User: How does a small helical binder grip a surface where lysines and arginines surround a few exposed hydrophobic side chains? The target is known here only as a cytoplasmic protein, and may be one domain of it.

Target sequence: MDNNDILIRLRYALDIKDADMVEVFRLGGLEVTKEAVQQMLKNPKKDEATDAAGADDPSGDGQLACDNAALESFLNGLITSQRGKPKTKPGEAEPKPEFLLNNGNVNNTLLKKVKIALTLTNEDMLEILESAGVTVSKSELSAVLRKEGHRNYKPCGDRYARNFLKGLALRYRG

Starting minibinder: MIEILKNYESDLSEEEFEEIYKLYEKLMDKQGDSDNPDMDYLFYLIEQFFLYNPEKKKEAKEVLKQ

Folding the sequences together gives this model.
Amino acid sequence: MDNNDILIRLRYALDIKDADMVEVFRLGGLEVTKEAVQQMLKNPKKDEATDAAGADDPSGDGQLACDNAALESFLNGLITSQRGKPKTKPGEAEPKPEFLLNNGNVNNTLLKKVKIALTLTNEDMLEILESAGVTVSKSELSAVLRKEGHRNYKPCGDRYARNFLKGLALRYRG
Amino acid sequence: MIEILKNYESDLSEEEFEEIYKLYEKLMDKQGDSDNPDMDYLFYLIEQFFLYNPEKKKEAKEVLKQ
């Protein structure tokens, strides 16, 4: 599951409109156009799908890649959107923040930041996962939410994160 | 504290930054083990503050290393 898939699934689960996606990115410190958002959300048909739904679209542009910085900006913006905007220094060209997201912690960061954005408890997280058919213990969840580098930290696998997003959709779209 | 961090101005004293950094370390060590959504949000706010002010993080960290 790449970052674009995460974005597509989050958008669906939380029913976020394209214009609101632009605002979420902006709240996280990234200026994007609505067109760029649409390009990031463009479903590549899973490409494994030579299924040739065939109705191939001549848009041909392919999907605009959502890199780790863009994804982190979106997740931070989601927190701000849901929990309130911190007062920023008036002024302007402030330096860009350092980013914490890397290829190894994308899924862990996803769970942690969505949990913060939606004010979810550990029990809520367990219920979300269970609704998608994943039963995990409190200690297994804690290991995924723990600080990277801490003893008993566990990297979050793609299947785990995908089912979290599925359960999120069941909870918030249902 | 949450309101202070939400309204952050860059004119906080060195002592205030050091106290914020101590709290940040404490909350970081509790990630995943303690379930308090307000503390999770507080940690996020402090983390964002230091990501935007990496020099102040460095200064606070150096003072505490003694």
């Amino acid at each position: 599951m790449d970052n674009n898939d995460i974005l597509i699934r989050l958008r669906y689960a939380l029913d976020i409109k394209d214009a609101d996606m632009v605002e979420v990115f902006r709240l996280g410190g990234l200026e994007v156009t609505k067109e760029a958002v649409q390009q990031m959300l463009k479903n590549p048909k899973k490409d494994e799908a030579t299924d040739a739904a065939g109705a191939d679209d001549p848009s041909g542009d392919g999907q605009l890649a959502c890199d780790n910085a863009a994804l982190e900006s979106f997740l931070n913006g989601l927190i701000t959107s849901q929990r309130g905007k911190p007062k920023t220094k008036p002024g302007e060209a402030e330096p860009k923040p350092e980013f914490l997201l890397n290829n190894g912690n994308v899924n862990n960061t996803l769970l942690k930041k969505v949990k913060i954005a939606l004010t979810l408890t550990n029990e809520d997280m367990l219920e979300i996962l269970e609704s998608a058919g994943v039963t995990v213990s409190k200690s297994e969840l804690s290991a995924v939410l723990r600080k990277e580098g801490h003893r008993n930290y566990k990297p979050c696998g793609d299947r785990y994160a995908r089912n979290f997003l599925k359960g999120l959709a069941l909870r918030y779209r249902g | 504290m949450i309101e202070i961090l939400k309204n952050y101005e860059s004119d906080l004293s060195e002592e205030e930054f050091e106290e914020i950094y101590k709290l940040y370390e404490k909350l970081m060590d509790k990630q995943g083990d303690s379930d308090n959504p307000d503390m999770d949000y507080l940690f996020y706010l402090i983390e964002q503050f230091f990501l935007y002010n990496p020099e102040k993080k460095k200064e606070a960290k150096e003072v505490l290393k003694q």

Reply: It has to cover the greasy patch while compensating any charged groups that it takes out of water. Every structure here is computed rather than measured, as is each verdict on whether a mutation strengthens, weakens or preserves binding. Each variant is compared with the working design, the best so far, beginning with the starting sequence. Mutations are always in the binder.

User: What happens with L51V and P54G?

Reply: L51, in helix 3, rests against target E98 and L100, while P54, in helix 4, has no steady partner. The pair is predicted to be deleterious, and no reliable pose emerges. Valine's shorter reach or glycine's flexibility could be responsible.

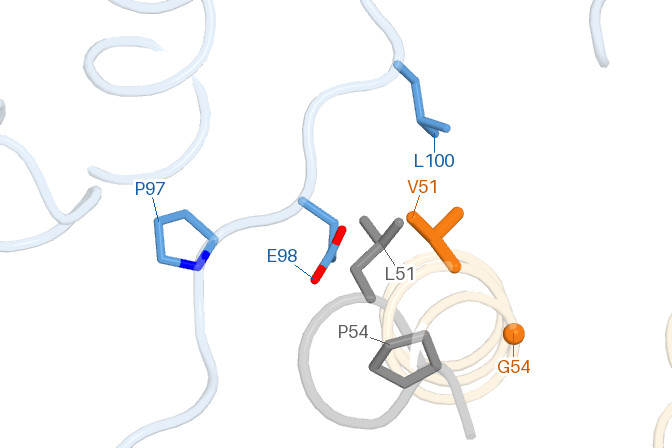
L51V and P54G with target P97, E98 and L100, showing old side chains in gray, new ones in orange and the target in blue. Here and below, any dashes link polar atoms that lie close in one sampled model; some don't hold up in repeat predictions, and the text doesn't count them.

User: And D38W with Q48M?

Reply: In helix 3, D38 forms a salt bridge with target R83, and Q48 grazes target N76 and K113. The variant is predicted to be neutral. Tryptophan only brushes R83, while methionine packs against N76 and binder Y44 loses that contact, so gains and losses may cancel.

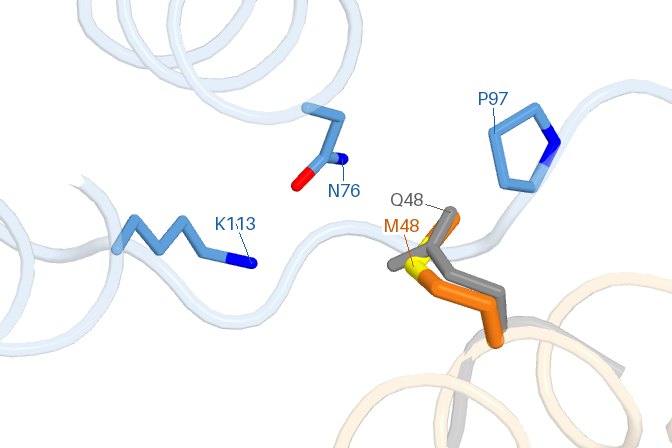
Q48M with target N76, P97 and K113.

User: What about K6E and Y41M?

Reply: K6, in helix 1, hydrogen-bonds to the target backbone at R83 and K87. Y41, in helix 3, covers target I79, R83 and I116 and also bonds to the R83 backbone. This variant is predicted to bind far more weakly, with no dependable placement. Neither new side chain can donate a hydrogen bond, which may contribute.

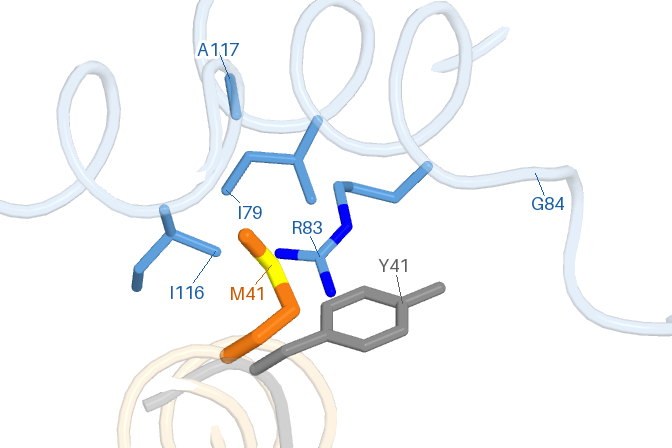
Y41M laid onto the earlier pose, with target I79, R83 and I116.

User: How do E9N, Q31Y and G32F fare?

Reply: All lie in loops. E9 skims target K87, Q31 lies against target R146 and K147, and the G32 backbone bonds to target S142. Predicted binding is about unchanged. N9 makes glancing contacts, Y31 has no steady ones, and F32 meets target H150. New contacts elsewhere, including a bond from binder Y44 to target N76, may offset lost packing.

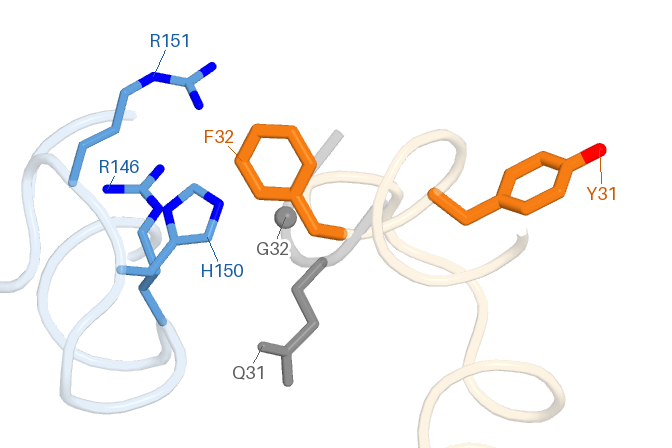
G32F and Q31Y with target R146, H150 and R151, the old binder laid onto the new pose.

User: What do Y41Q and L51H do?

Reply: They replace the ring on target I79, R83 and I116 and the leucine on target E98 and L100. The combination is predicted to be strongly deleterious, leaving the pose uncertain. Polar replacements probably cover these patches poorly.

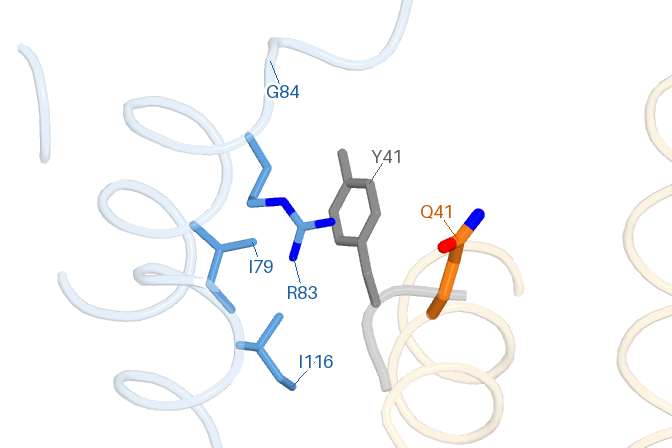
Y41Q laid onto the earlier pose, with target I79, R83 and I116.

User: And S10D with L51E?

Reply: Loop residue S10 lightly touches target K89, and L51 sits on target E98 and L100. Weaker binding is predicted. There is no trustworthy pose to inspect, but glutamate could sacrifice packing and repel E98.

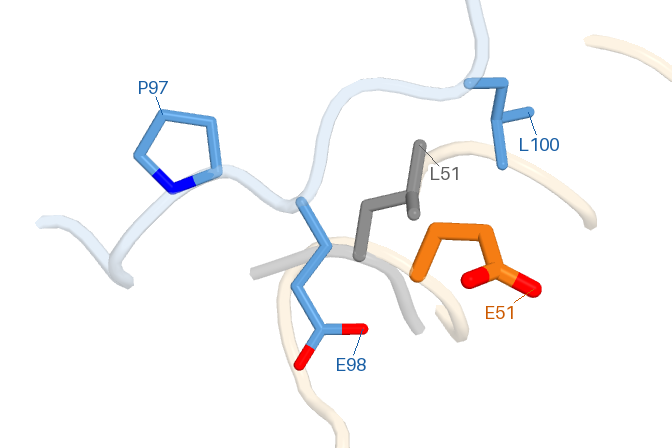
L51E with target P97, E98 and L100.

User: What about Y41D with L51M?

Reply: Again, the old residues cover the target patches around I116 and L100. The variant is predicted to bind more weakly and cannot be placed reliably. Losing the aromatic ring is a plausible cause, though methionine may also fit less well than leucine.

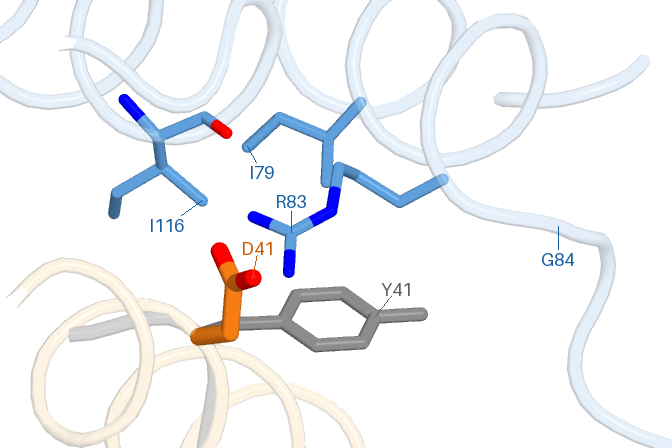
Y41D laid onto the earlier pose, with target I79, R83 and I116.

User: How about K30E and F49L?

Reply: Neither K30, in helix 2, nor F49, in helix 3, steadily touches the target. The pair is predicted to be beneficial, and both mutations enter the working design. The new residues also lack partners, so contacts do not explain the gain. A more negative binder might suit this basic site.

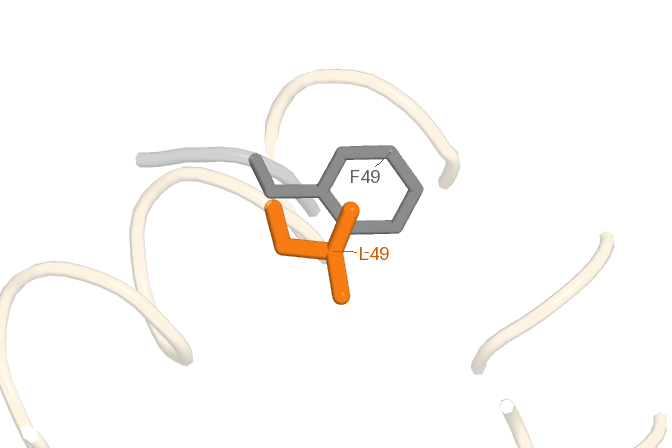
F49L, with no target residue close enough to draw.

User: What follows from M28F and E47K?

Reply: M28, in helix 2, leans on target K147, and E47, in helix 3, on target L100. Binding is predicted to be much weaker. Without a credible pose, the cause is unclear: either the rigid ring or the lysine may fit badly.

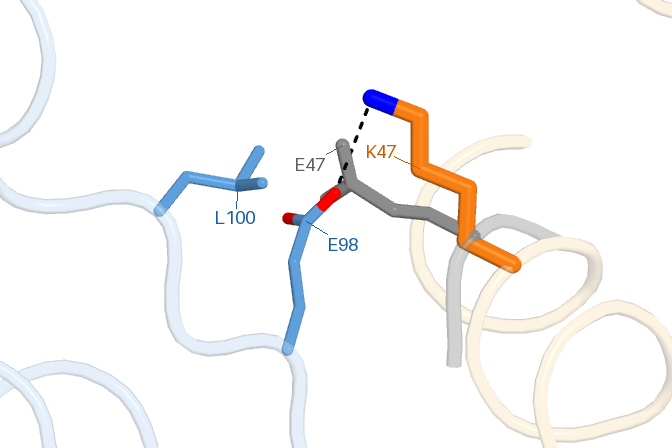
E47K with target E98 and L100.

User: And D38E, F43Y and N53Q?

Reply: D38 pairs with target R83, while F43 in helix 3 and N53 in the following loop have no steady contacts. The variant is predicted to bind more tightly and becomes the working design. E38 keeps the salt bridge, Y43 and Q53 remain unengaged, and binder E47 gains a bridge to target K113. Better charge pairing may help, but no single mutation can take the credit.

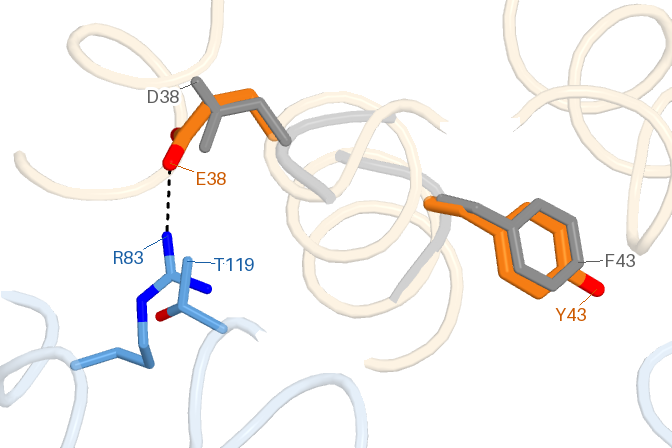
D38E and F43Y with target R83 and T119.

User: What about F17T, Q31D and N36D?

Reply: Q31 packs against target R146 and K147 and now bonds to the K147 backbone. F17, in helix 2, and loop residue N36 lack target partners. Together the mutations are predicted to be deleterious. D31 gains a salt bridge to target K112, but binder M28 leaves K147 and binder D35 changes partners. T17 and D36 stay off the target, so any cost from them is probably indirect, perhaps a less stable fold.

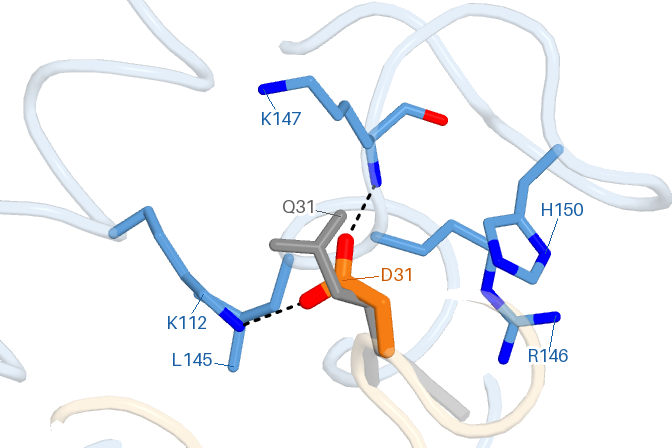
Q31D with target K112, R146 and K147.

User: What if Q31D comes with M28S?

Reply: Both old residues touch target K147, and Q31 also meets target R146. This pairing is predicted to be neutral. D31 again bridges to target K112, while S28 merely grazes target H150. Lost packing at binder positions 28 and 35 may cancel the new polar contacts.

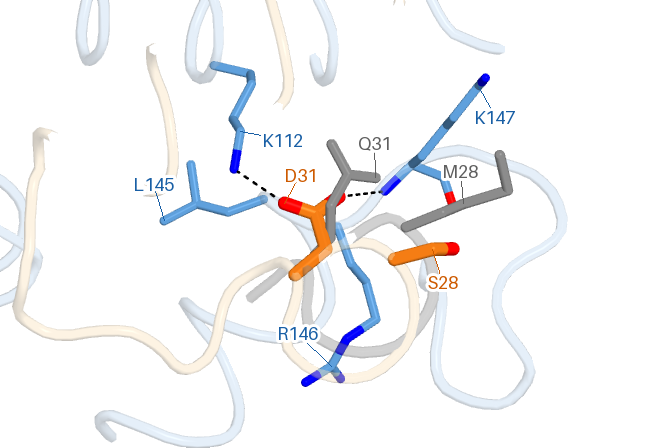
Q31D and M28S with target K112, R146 and K147.

User: And Q31D with E19A and D29N?

Reply: Q31 has the same partners. In helix 2, E19 has none and D29 brushes target H150. Again, little change in binding is predicted. A19 stays unengaged, the N29 backbone bonds to H150, and D31 bridges to target K112. All three Q31D variants lose binder M28's packing against target K147, suggesting a trade with no net benefit.

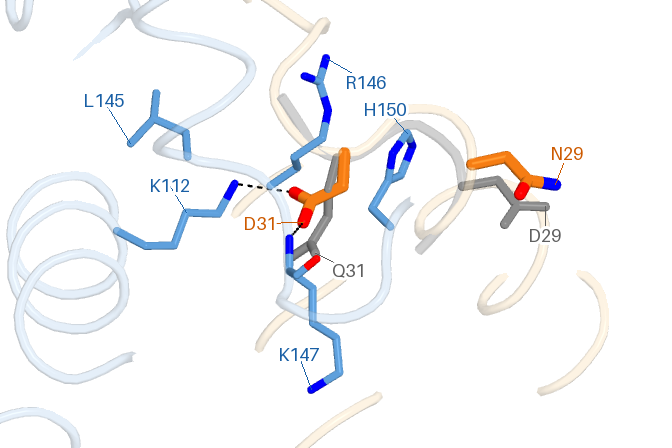
Q31D and D29N with target K112, R146, K147 and H150.

User: What do N7S and E47R do?

Reply: Loop residue N7 skims target K87, while E47 touches target L100 and bridges to target K113. The variant is predicted to bind far more tightly, and both mutations are carried forward. R47 packs against target E98 and forms a salt bridge with it. S7 makes only light contact, but binder Y8 gains a backbone bond to target K87 and packing against target T88, and binder E9 settles onto K87. The new charge pair, the better seated loop or both could explain the gain.

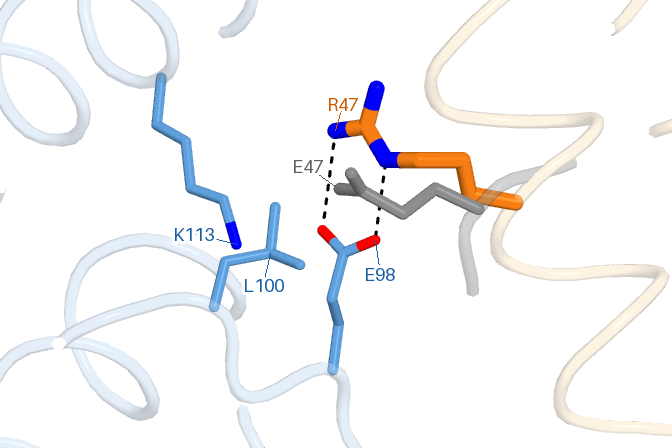
E47R with target E98, L100 and K113.

User: How about L5V and Y44F?

Reply: L5, in helix 1, just reaches target P86, and Y44, in helix 3, covers target I79 and I116. The pair is predicted to be strongly deleterious. V5 loses touch, while F44 keeps both isoleucines and adds target N76. Binder Q31 and G32 lose hydrogen bonds, which may reflect a shifted fit, but the local contacts hardly explain so large a drop.

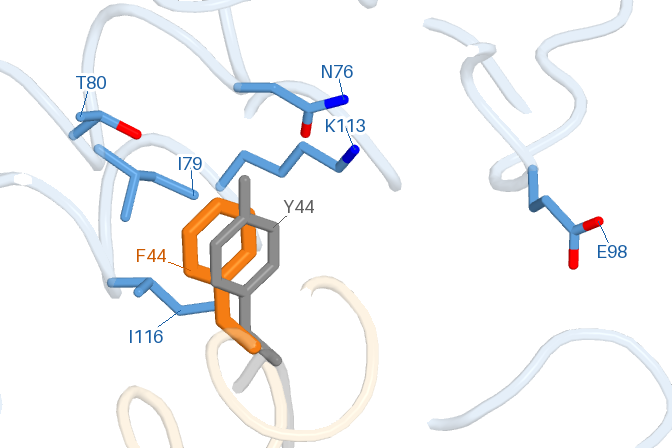
Y44F with target N76, I79 and I116.

User: And E9R with D35N?

Reply: E9 rests on target K87, and loop residue D35 now bridges to target K138. Much weaker binding is predicted, with no convincing pose. Removing two acids beside lysines and adding an arginine probably spoils the charge match.

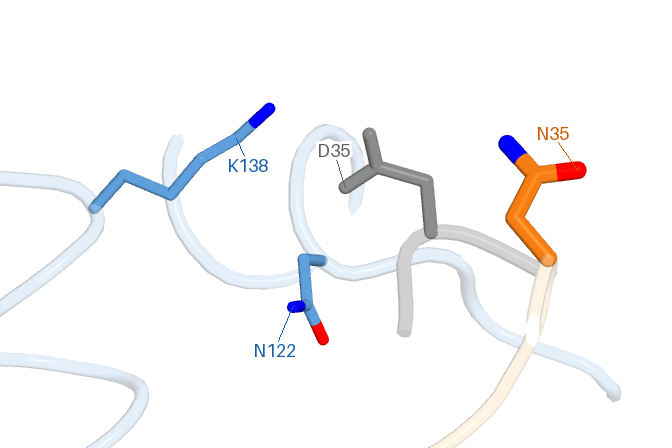
D35N laid onto the earlier pose, with target N122 and K138.

User: What about E9A and E38L?

Reply: E9 lies against target K87, and E38 pairs with target R83. The variant is predicted to bind far more weakly, and its placement is unresolved. Lost negative charge may matter, although earlier variants containing E9N or D38W are predicted to be neutral. The cost may depend on losing both acids, or on the surrounding design.

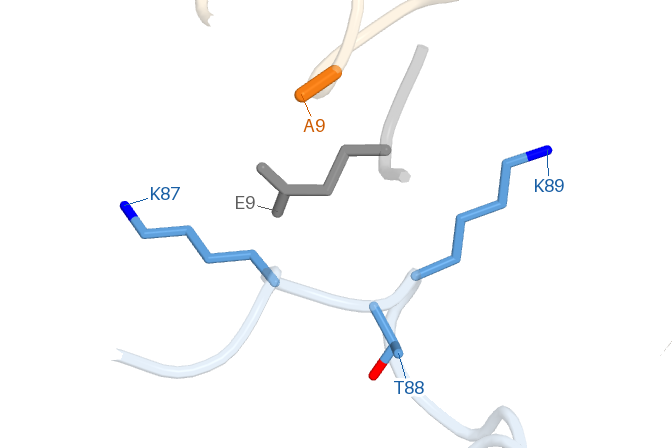
E9A laid onto the earlier pose, with target K87, T88 and K89.

User: And D35K with E38A?

Reply: These acids bridge to target K138 and R83, respectively. Replacing them is predicted to be highly deleterious, and no reliable complex results. Neither new residue can form those bridges, and the lysine may repel K138.

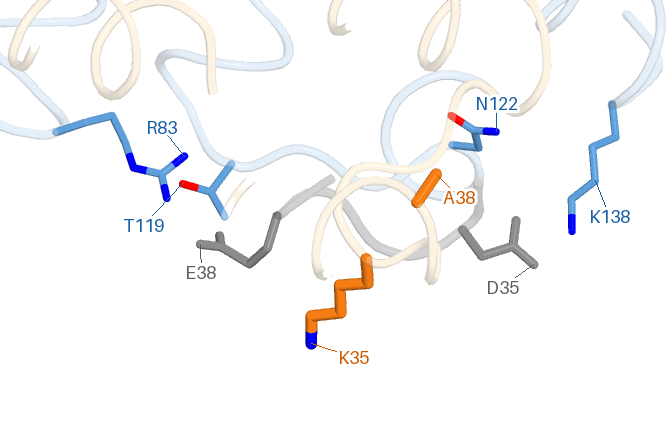
E38A and D35K laid onto the earlier pose, with target R83, T119, N122 and K138.

User: Which design comes out best overall?

Reply: The one carrying N7S, K30E, D38E, F43Y, E47R, F49L and N53Q, which is predicted to bind far more tightly than the start and has a confidently modelled interface.

Final sequence: MIEILKSYESDLSEEEFEEIYKLYEKLMDEQGDSDNPEMDYLYYLIRQLFLYQPEKKKEAKEVLKQ

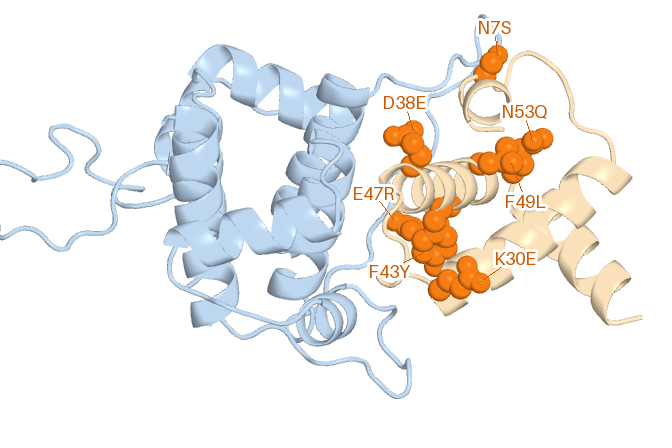
The whole final complex, with the target pale blue, the binder pale orange and side chains that differ from the start as orange spheres.

User: So what does this target want from a binder?

Reply: The predictions favor an aromatic center on helix 3, with binder Y41 and Y44 covering target I79, R83 and I116, and a leucine at 51 against target E98. Around it, they favor acids facing bases: binder D11, D33, D35, E38 and D40 pair with target K89, R146, K138, R83 and K115, respectively. The match is local, since arginine at binder position 47 suits acidic target E98. Backbone bonds from binder K6 and Y8 hold the target loop at K87.

They disfavor replacing binder Y41 or L51, removing the acids at 9, 35 and 38 in pairs, and combining L5V with Y44F or M28F with E47K. An extra salt bridge, as from Q31D, need not improve predicted binding. Because every variant changes several residues, these preferences are firmer for the combinations than for any single side chain.